# Side-chain substitutions in a minibinder against a Halorussus nuclease family protein

The target is a bifunctional nuclease family protein from Halorussus, or possibly one domain of it: MDADIDAVRVAMTDDGPVPVIVLAPNDEEGVLPIFIGFEEAVSIARGMEAEDIGRPMTHDLTLDLVEELGGRVTRVVVSALEDNTYIADLHVDTPRGEAVVDARPSDSLALAARTNAPVEVEDDVFESGRRDRDEFDQLQDIKEVVDLEP

The starting design is a 91-residue minibinder: MRYISEENFEKGLEAFERFREAREAGDKSILRALSRKERRAFLLAYIRIKRIKRRLEKRGEEVTYDTLAPYFRESILEFYELYLKAEEALQ

Folding the sequences together gives this model.
């Protein structure tokens, strides 16, 4: 199913703040929360805000390399949940045809945010991990917690 | 549509340089003339063009019509279309 990166939020837990990516399907109620590291969350948020930092970060470098080799990121699919870990498929058009690369959702979504590439979630992945939006809507957005500009 | 004429390519690069200078001067009029979604698309295209230009310059290459790569062409076209829309809104 098609989805949007709705927000990157910070959940406060007994072990401290934990960032969470909130994926919102276009045609379904509920959200898919994906808990990630802080640096990865900042990178996704920078892409969502179209922040132009003077020094390229890893995800900017990754896109530069893909483009220099003649490729284009075309879509990201959150495709599996294995051992409590989400897996993404990163789709790339290349001069030799389509490549599909296994990746962490955090890295793939950081690339999607920078390219405006479509984001998808497999139906069974969404059904197994879906939560009520109300659990996340009152959490603080990460851009209110950190400075996205260098 | 991925084709860009040589004339529109050159106008797109001129618009890129004008916007870059305006942005450095703190002029936000172009961005304010665009919707939130258009502004995001415009800034993403701007960033791609800026990074592609830097890579060509490091190789000692000028950005010309003949050095277009598919994704550079798309970025220039997307940028220029939104730039023109913003200019029309400001008139």
């Amino acid at each position: 199913m098609d989805a949007d990166i709705d927000a990157v939020r910070v959940a406060m837990t007994d072990d401290g703040p934990v960032p969470v990516i909130v994926l919102a399907p276009n045609d379904e109620e509920g959200v898919l929360p994906i808990f990630i590291g802080f640096e990865e969350a900042v990178s996704i948020a920078r892409g969502m805000e179209a922040e132009d930092i003077g020094r390229p970060m890893t995800h900017d470098l990754t896109l530069d390399l893909v483009e220099e080799l003649g490729g284009r990121v075309t879509r990201v699919v959150v495709s599996a949940l294995e051992d409590n870990t989400y897996i993404a498929d990163l789709h790339v058009d290349t001069p030799r045809g389509e490549a599909v690369v296994d990746a962490r959702p955090s890295d793939s979504l950081a690339l999607a945010a920078r390219t405006n590439a479509p984001v998808e979630v497999e139906d069974d992945v969404f059904e197994s991990g879906r939560r009520d939006r109300d659990e996340f809507d009152q959490l603080q957005d990460i851009k209110e917690v950190v400075d996205l500009e260098p | 549509m991925r084709y860009i004429s040589e004339e529109n390519f050159e106008k797109g690069l001129e618009a890129f340089e004008r916007f870059r200078e305006a942005r450095e001067a703190g002029d936000k009029s172009i961005l304010r003339a665009l919707s939130r979604k258009e502004r995001r698309a415009f800034l993403l295209a701007y960033i791609r063009i800026k990074r592609i230009k830097r890579r060509l310059e490091k190789r000692g290459e000028e950005v010309t019509y003949d050095t277009l790569a598919p994704y550079f062409r798309e970025s220039i076209l997307e940028f220029y279309e939104l730039y023109l829309k913003a200019e029309e809104a400001l008139q």

All structures and binding outcomes described here are computed, and none comes from an assay.

The site has three parts. Target M48, A50 and A113 to N116 offer packing surface and hydrogen-bonding groups, which meet binder R40, L43, L44 and I47 on helix 3. Target D52, D64, E67 and E68 form an acidic stretch, paired with binder K50, R48, R51, R55 and R59 on the same helix. Target G71 and R72 meet helix 4, where binder Y71 packs against both and binder E74 forms a salt bridge with the arginine. Below, residues belong to the binder unless they are labelled as the target's.

1. The I47T+R55L substitutions greatly reduce predicted affinity for the target. In the starting design, I47 rests against target A50 and D52, while R55 forms salt bridges with target D64, E67 and E68. The variant cannot be placed reliably on the target, so its contacts are unknown. Threonine offers less nonpolar surface than isoleucine, and leucine cannot pair with carboxylates, so either change could be responsible. The starting design remains the running best.

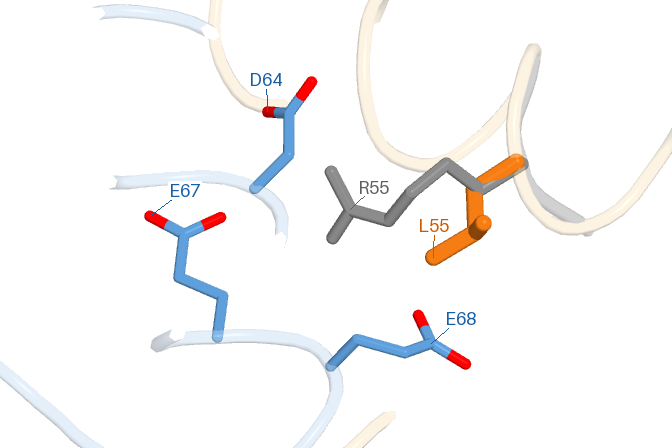
R55L is shown with the variant laid onto the earlier design's pose, the old side chain in gray, the new one in orange and target D64, E67 and E68 in blue. Only one of the repeated predictions is pictured each time, with dashes for its possible hydrogen bonds; a bond that most other predictions lack is treated as absent in the text.

2. E21R+R48Q, applied to the starting design, yields a looser predicted binder and is set aside. Position 21, on helix 1, has no lasting contact with the target in either form. R48 forms a salt bridge with target E67, which the neutral Q48 only grazes. R51 picks up a bridge to that glutamate, and Y71 and F72 gain contacts, but E74 loses its bridge to target R72. Removing a positive charge beside the acidic stretch is a plausible cost.

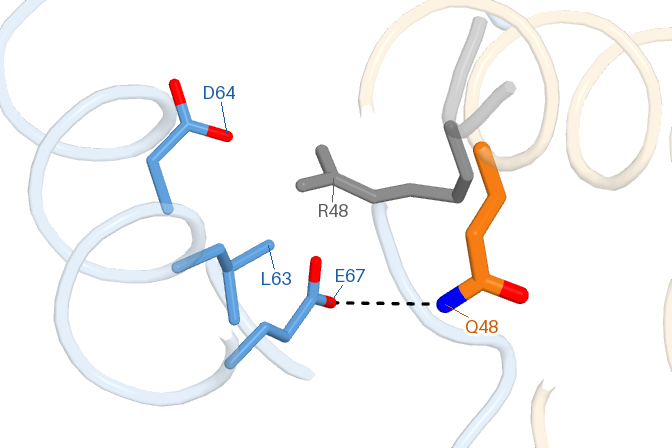
R48Q is shown with target L63, D64 and E67.

3. After L44Y+Y71S, the predicted affinity is much lower, and the starting design is retained. L44 lies against target A50, R114 and N116, and Y71 covers target G71 and R72. No dependable bound structure emerges for the variant. Tyrosine may be too bulky at 44, and serine is probably too small to replace the ring at 71, but the two effects cannot be separated.

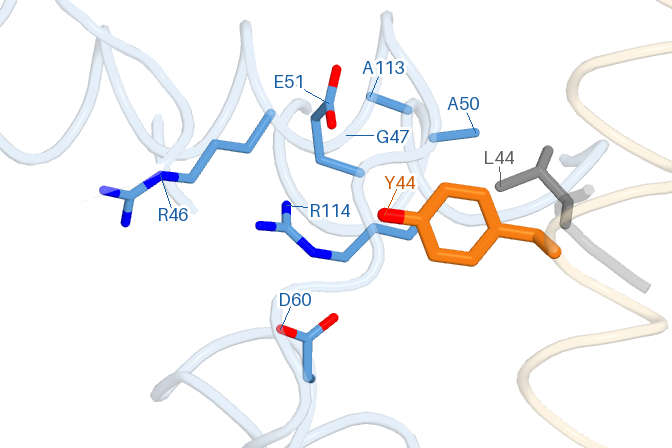
L44Y is shown with nearby target residues, including G47, A50, A113 and R114.

4. If R40K+S75N is introduced, binding is predicted to improve, and this variant becomes the running best. R40 donates hydrogen bonds to the backbone of target M48 and A113 and also bonds to target N116. K40 keeps the bonds to target A113 and N116 and now packs against target M48. Its compact ammonium group may suit this polar niche better than a broad guanidinium group. Position 75 makes no persistent contact before or after, and E74 loses its bridge to target R72. Lysine is thus the likelier contributor, though it is not tested alone.

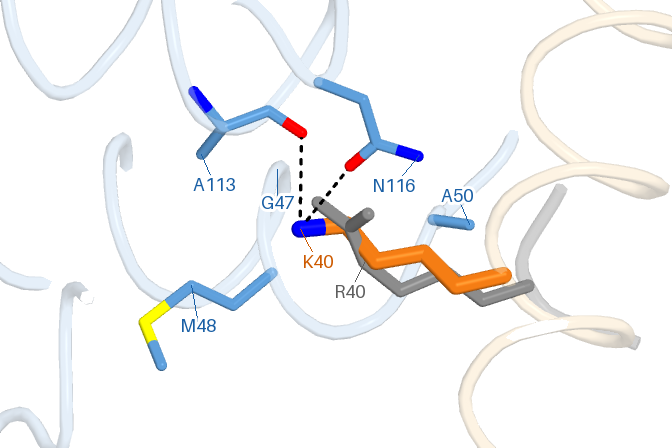
R40K is shown with target G47, M48, A50, A113 and N116.

5. The L44F+I47L substitutions sharply reduce computed affinity and are not kept. Both original side chains pack around target A50, and the variant has no trustworthy placement. Since both replacements are still hydrophobic, the difficulty is probably one of shape: phenylalanine adds a rigid ring, and leucine moves the branch point one carbon outward.

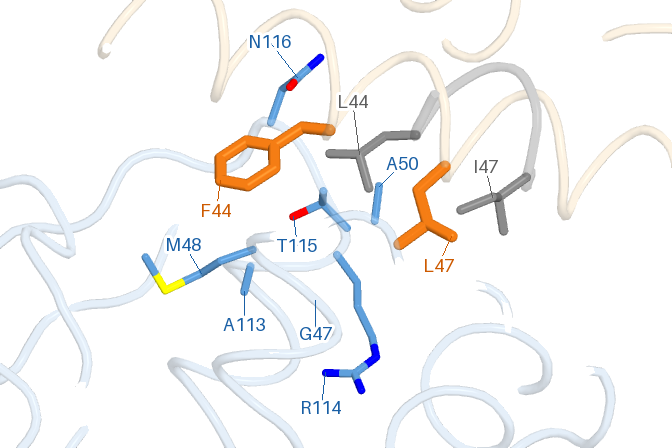
L44F+I47L is shown with target residues including A50, R114, T115 and N116.

6. K40L+R54Q yields a far looser binder in the prediction, leaving the running best unchanged. K40 bonds to the backbone of target A113 and to target N116, whereas R54 only brushes target G54. How the variant would sit is uncertain. A leucine side chain cannot donate hydrogen bonds, so the change at 40 is the more likely cause.

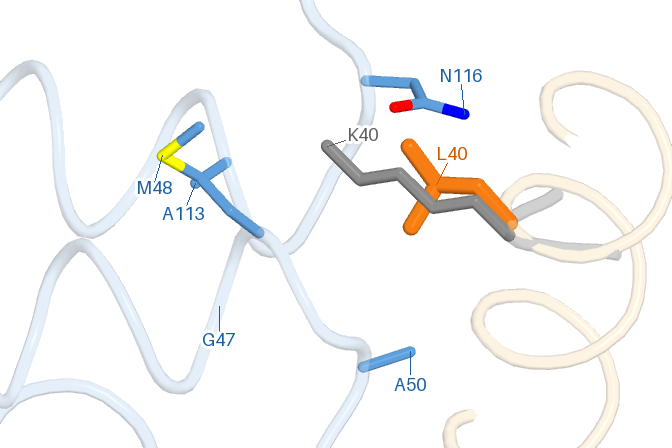
K40L is shown with the variant laid onto the earlier design's pose, beside target M48, A113 and N116.

7. After M1R+F72E, the modelled affinity is lower, and the pair is dropped. M1 makes only glancing contact with target R72, and R1 has no stable partner. F72 lies against target E67 in the running best, but E72 scarcely reaches it, and Y71 loses its packing on target G71. A carboxylate beside the acidic stretch is likely to be repelled, which could also unsettle the neighboring tyrosine.

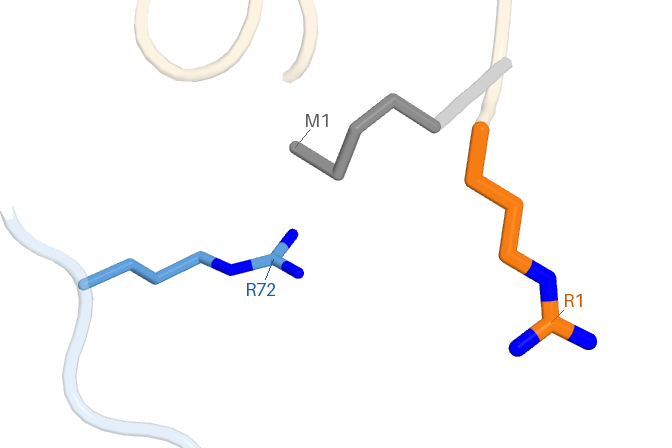
M1R is shown with target R72.

8. With A69T+F72Q, the predicted verdict is improvement, and both substitutions join the running best. A69, in a loop, has no regular contact, while T69 reaches target G70. Q72 preserves the packing on target E67 and adds a hydrogen bond to target E68, as a neutral amide can. Nearby, Y71 gains a backbone hydrogen bond to target R72 and packing on target D93, and E74 regains its bridge to target R72. These gains appear to outweigh the loss of L44 packing on target N116 and of the bridges from R48 to target D64 and from R55 to target E67. Neither substitution can be credited alone.

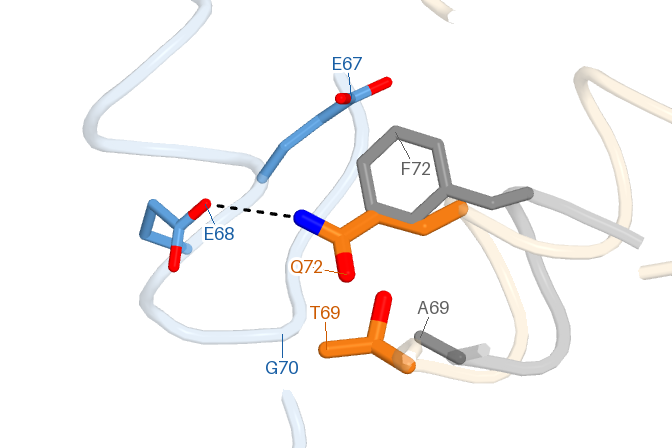
A69T+F72Q is shown with target E67, E68 and G70.

9. The K40H+R48L substitutions strongly reduce expected affinity and are discarded. H40 still lies against target M48, but it bonds to the backbone of target G47 and M48 in place of target A113 and N116. R48 sits near the like charge of target R72 in the running best, while L48 makes no lasting contact. Elsewhere, L44 reaches target T115 and R59 bridges to target E68, but Q72 comes away from target E67. The shifted hydrogen bonds, the reduced positive charge near the acidic stretch, or both may account for the decline.

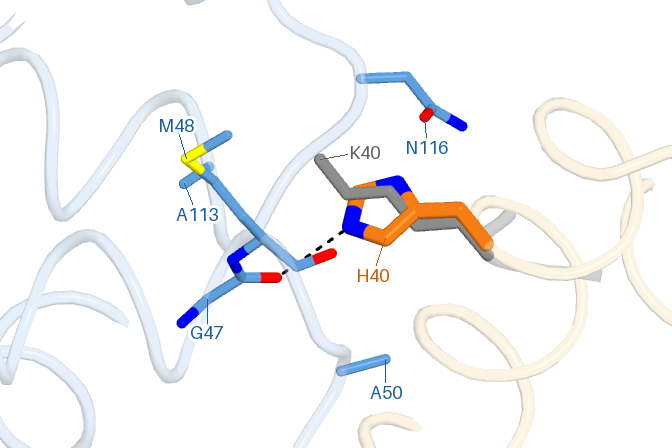
K40H is shown with target G47, M48, A113 and N116.

10. Y71Q+Q72D, applied to the running best, yields a much looser predicted binder and is not adopted. Y71 packs across target G71, R72 and D93 and hydrogen bonds to the last two, while Q72 engages target E67 and E68. The variant finds no convincing bound arrangement. Glutamine lacks the flat surface of tyrosine, and aspartate puts a negative charge beside the glutamates, so both changes plausibly contribute.

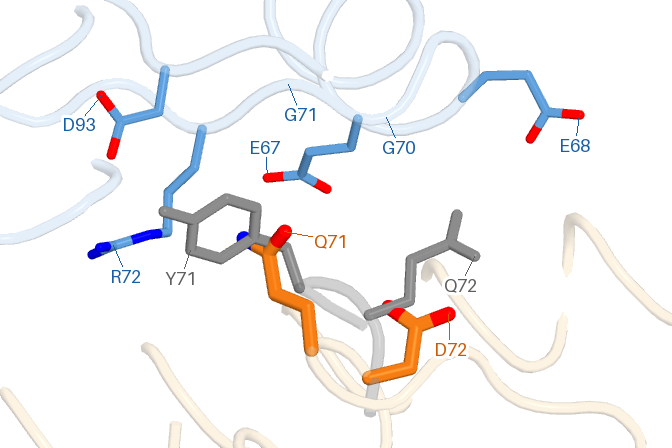
Y71Q+Q72D is shown with target E67, E68, G71, R72 and D93.

11. After K40H+L44I, the predicted affinity is about the same, so the running best stands. H40 gives up the bond to target N116, but it keeps the packing on target M48 and the bond to the target A113 backbone, adding one to the target G47 backbone. I44 retains the contacts with target A50 and R114 and extends to target T115, while R48 gains a bridge to target D64. Histidine can evidently be accommodated in this setting, which points toward R48L as the liability in variant 9, unless I44 compensates here.

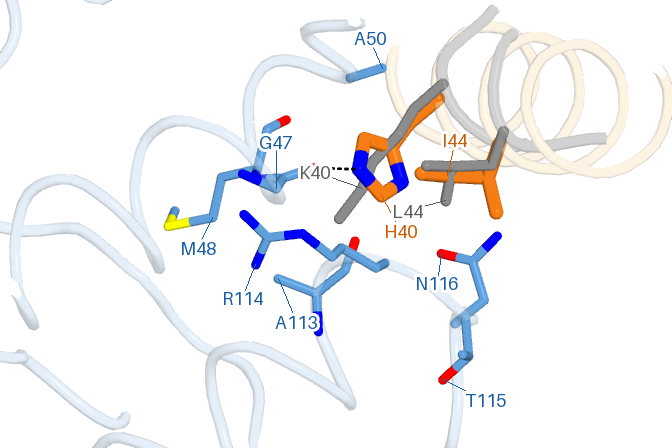
K40H+L44I is shown with target residues including G47, M48, A50, A113 and T115.

12. If L43V+K50R is introduced, the computed verdict is impairment, and neither change is kept. V43 touches target A50 as leucine does, and R50 preserves the salt bridge to target D52. R59 gains a bridge to target E68, while Q72 loses its packing on target E67. The contacts change little and do not explain the result.

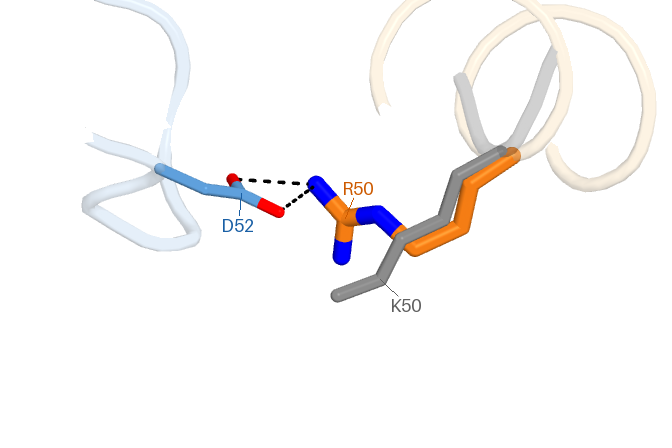
K50R is shown with target D52.

13. The I4V+T64S substitutions enhance predicted affinity and are carried forward in the running best. Each removes a methyl group from a loop residue that has no sustained target contact before or after. At the interface, R48 gains a bridge to target D64, and Q72 no longer packs against target E67. The effect is presumably indirect, and the contacts leave its cause open.

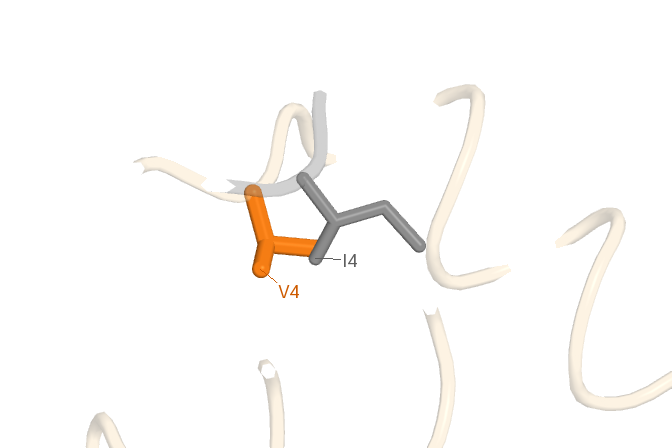
I4V is shown with no target residue close enough to be drawn.

14. K40R+T69F yields a far looser modelled binder, and the running best is retained. R40 keeps the bond to the target A113 backbone but lacks the contacts that lysine makes with target M48 and N116. F69 rests on target G70 as threonine does, yet Q72 loses its bond to target E68, and E78 loses a bridge to target R72. Arginine at 40 is compatible with the starting interface, so the bulky ring at 69 may well share responsibility.

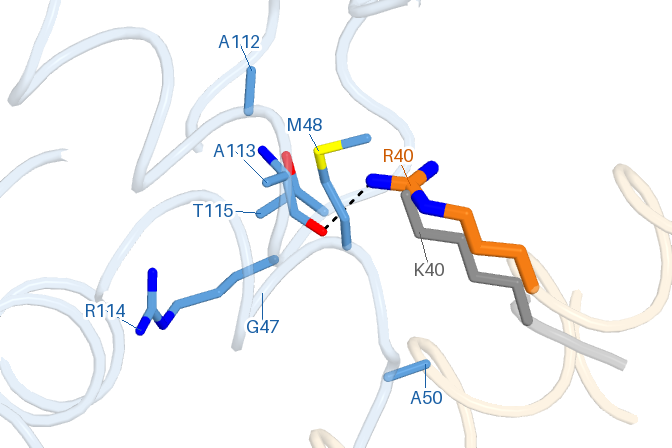
K40R is shown with target residues including G47, M48, A113 and R114.

15. After L44F+I47V, the computed affinity is much lower, and the variant is set aside. F44 adds target T115 and N116 to the contacts of leucine, while V47 leaves target A50 and lies against target E51 and D52. R51 gains a bridge to target D52, but K40 loses its hydrogen bonds to target A113 and N116. The ring may crowd the lysine out of its niche, an inference consistent with variants 3 and 5, although each includes a second change.

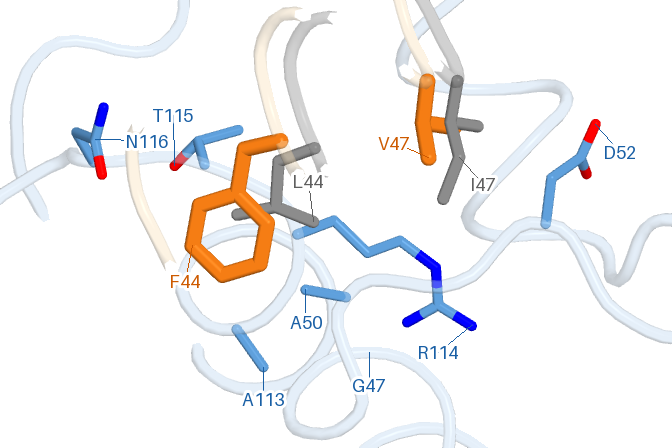
L44F+I47V is shown with target A50, D52, A113, R114, T115 and N116.

16. With Q72R+N75D, the predicted verdict is severe impairment, and the pair is not kept. R72 replaces the hydrogen bond of glutamine with salt bridges to target E67 and E68. N75 only skims target R72, whereas D75 pairs with it but also lies near the like charge of target E67. Meanwhile, R48 loses its packing on target L63 and its bridges to target D64 and E67, bonding instead to the target R114 backbone. The new ion pairs seem not to repay the repulsion and the disruption of existing ones.

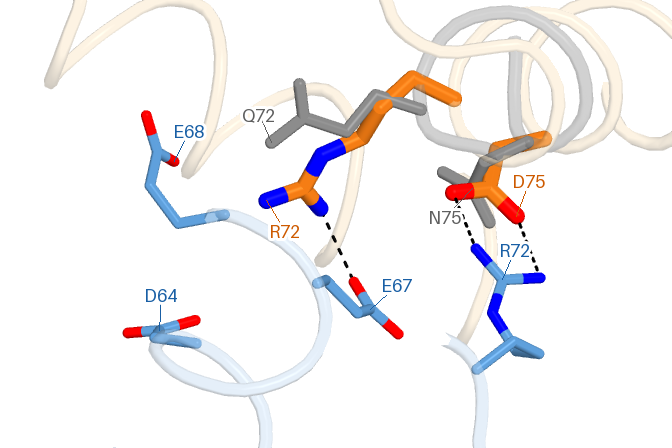
Q72R+N75D is shown with target D64, E67, E68 and R72.

The best design overall carries I4V+R40K+T64S+A69T+F72Q+S75N, from variants 4, 8 and 13. It is predicted to bind far better than the starting design, and its interface is modelled with confidence.

Its sequence is: MRYVSEENFEKGLEAFERFREAREAGDKSILRALSRKERKAFLLAYIRIKRIKRRLEKRGEEVSYDTLTPYQRENILEFYELYLKAEEALQ

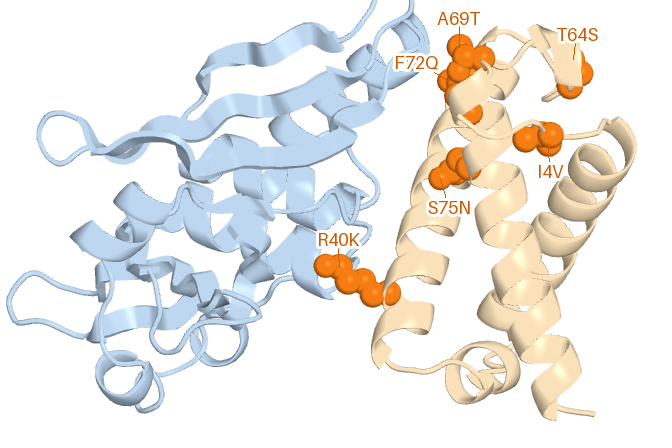
The whole final complex is shown with the target in pale blue, the binder in pale orange and the side chains that differ from the start as orange spheres.

Because every substitution is tested in a pair, the preferences of single positions remain inferences. On helix 3, the predictions favor a hydrogen-bond donor at 40 that reaches the target A113 backbone while packing on target M48: lysine, or histidine alongside I44. Around target A50 they favor aliphatic side chains, with leucine at 43, leucine or isoleucine at 44 and isoleucine at 47. Opposite target D52, D64, E67 and E68, they favor the positive charges of R48, K50, R51 and R55.

On helix 4 and the loop before it, the predictions favor a small threonine at 69, tyrosine at 71 across target G71, R72 and D93, and neutral glutamine at 72, with E74 and E78 pairing with target R72. They disfavor variants that place an aromatic ring at 44, remove the donor at 40 or the ring at 71, neutralize 48 or 55, or put either charge at 72. An added contact is no assurance of better predicted binding when it comes at the expense of existing hydrogen bonds and salt bridges.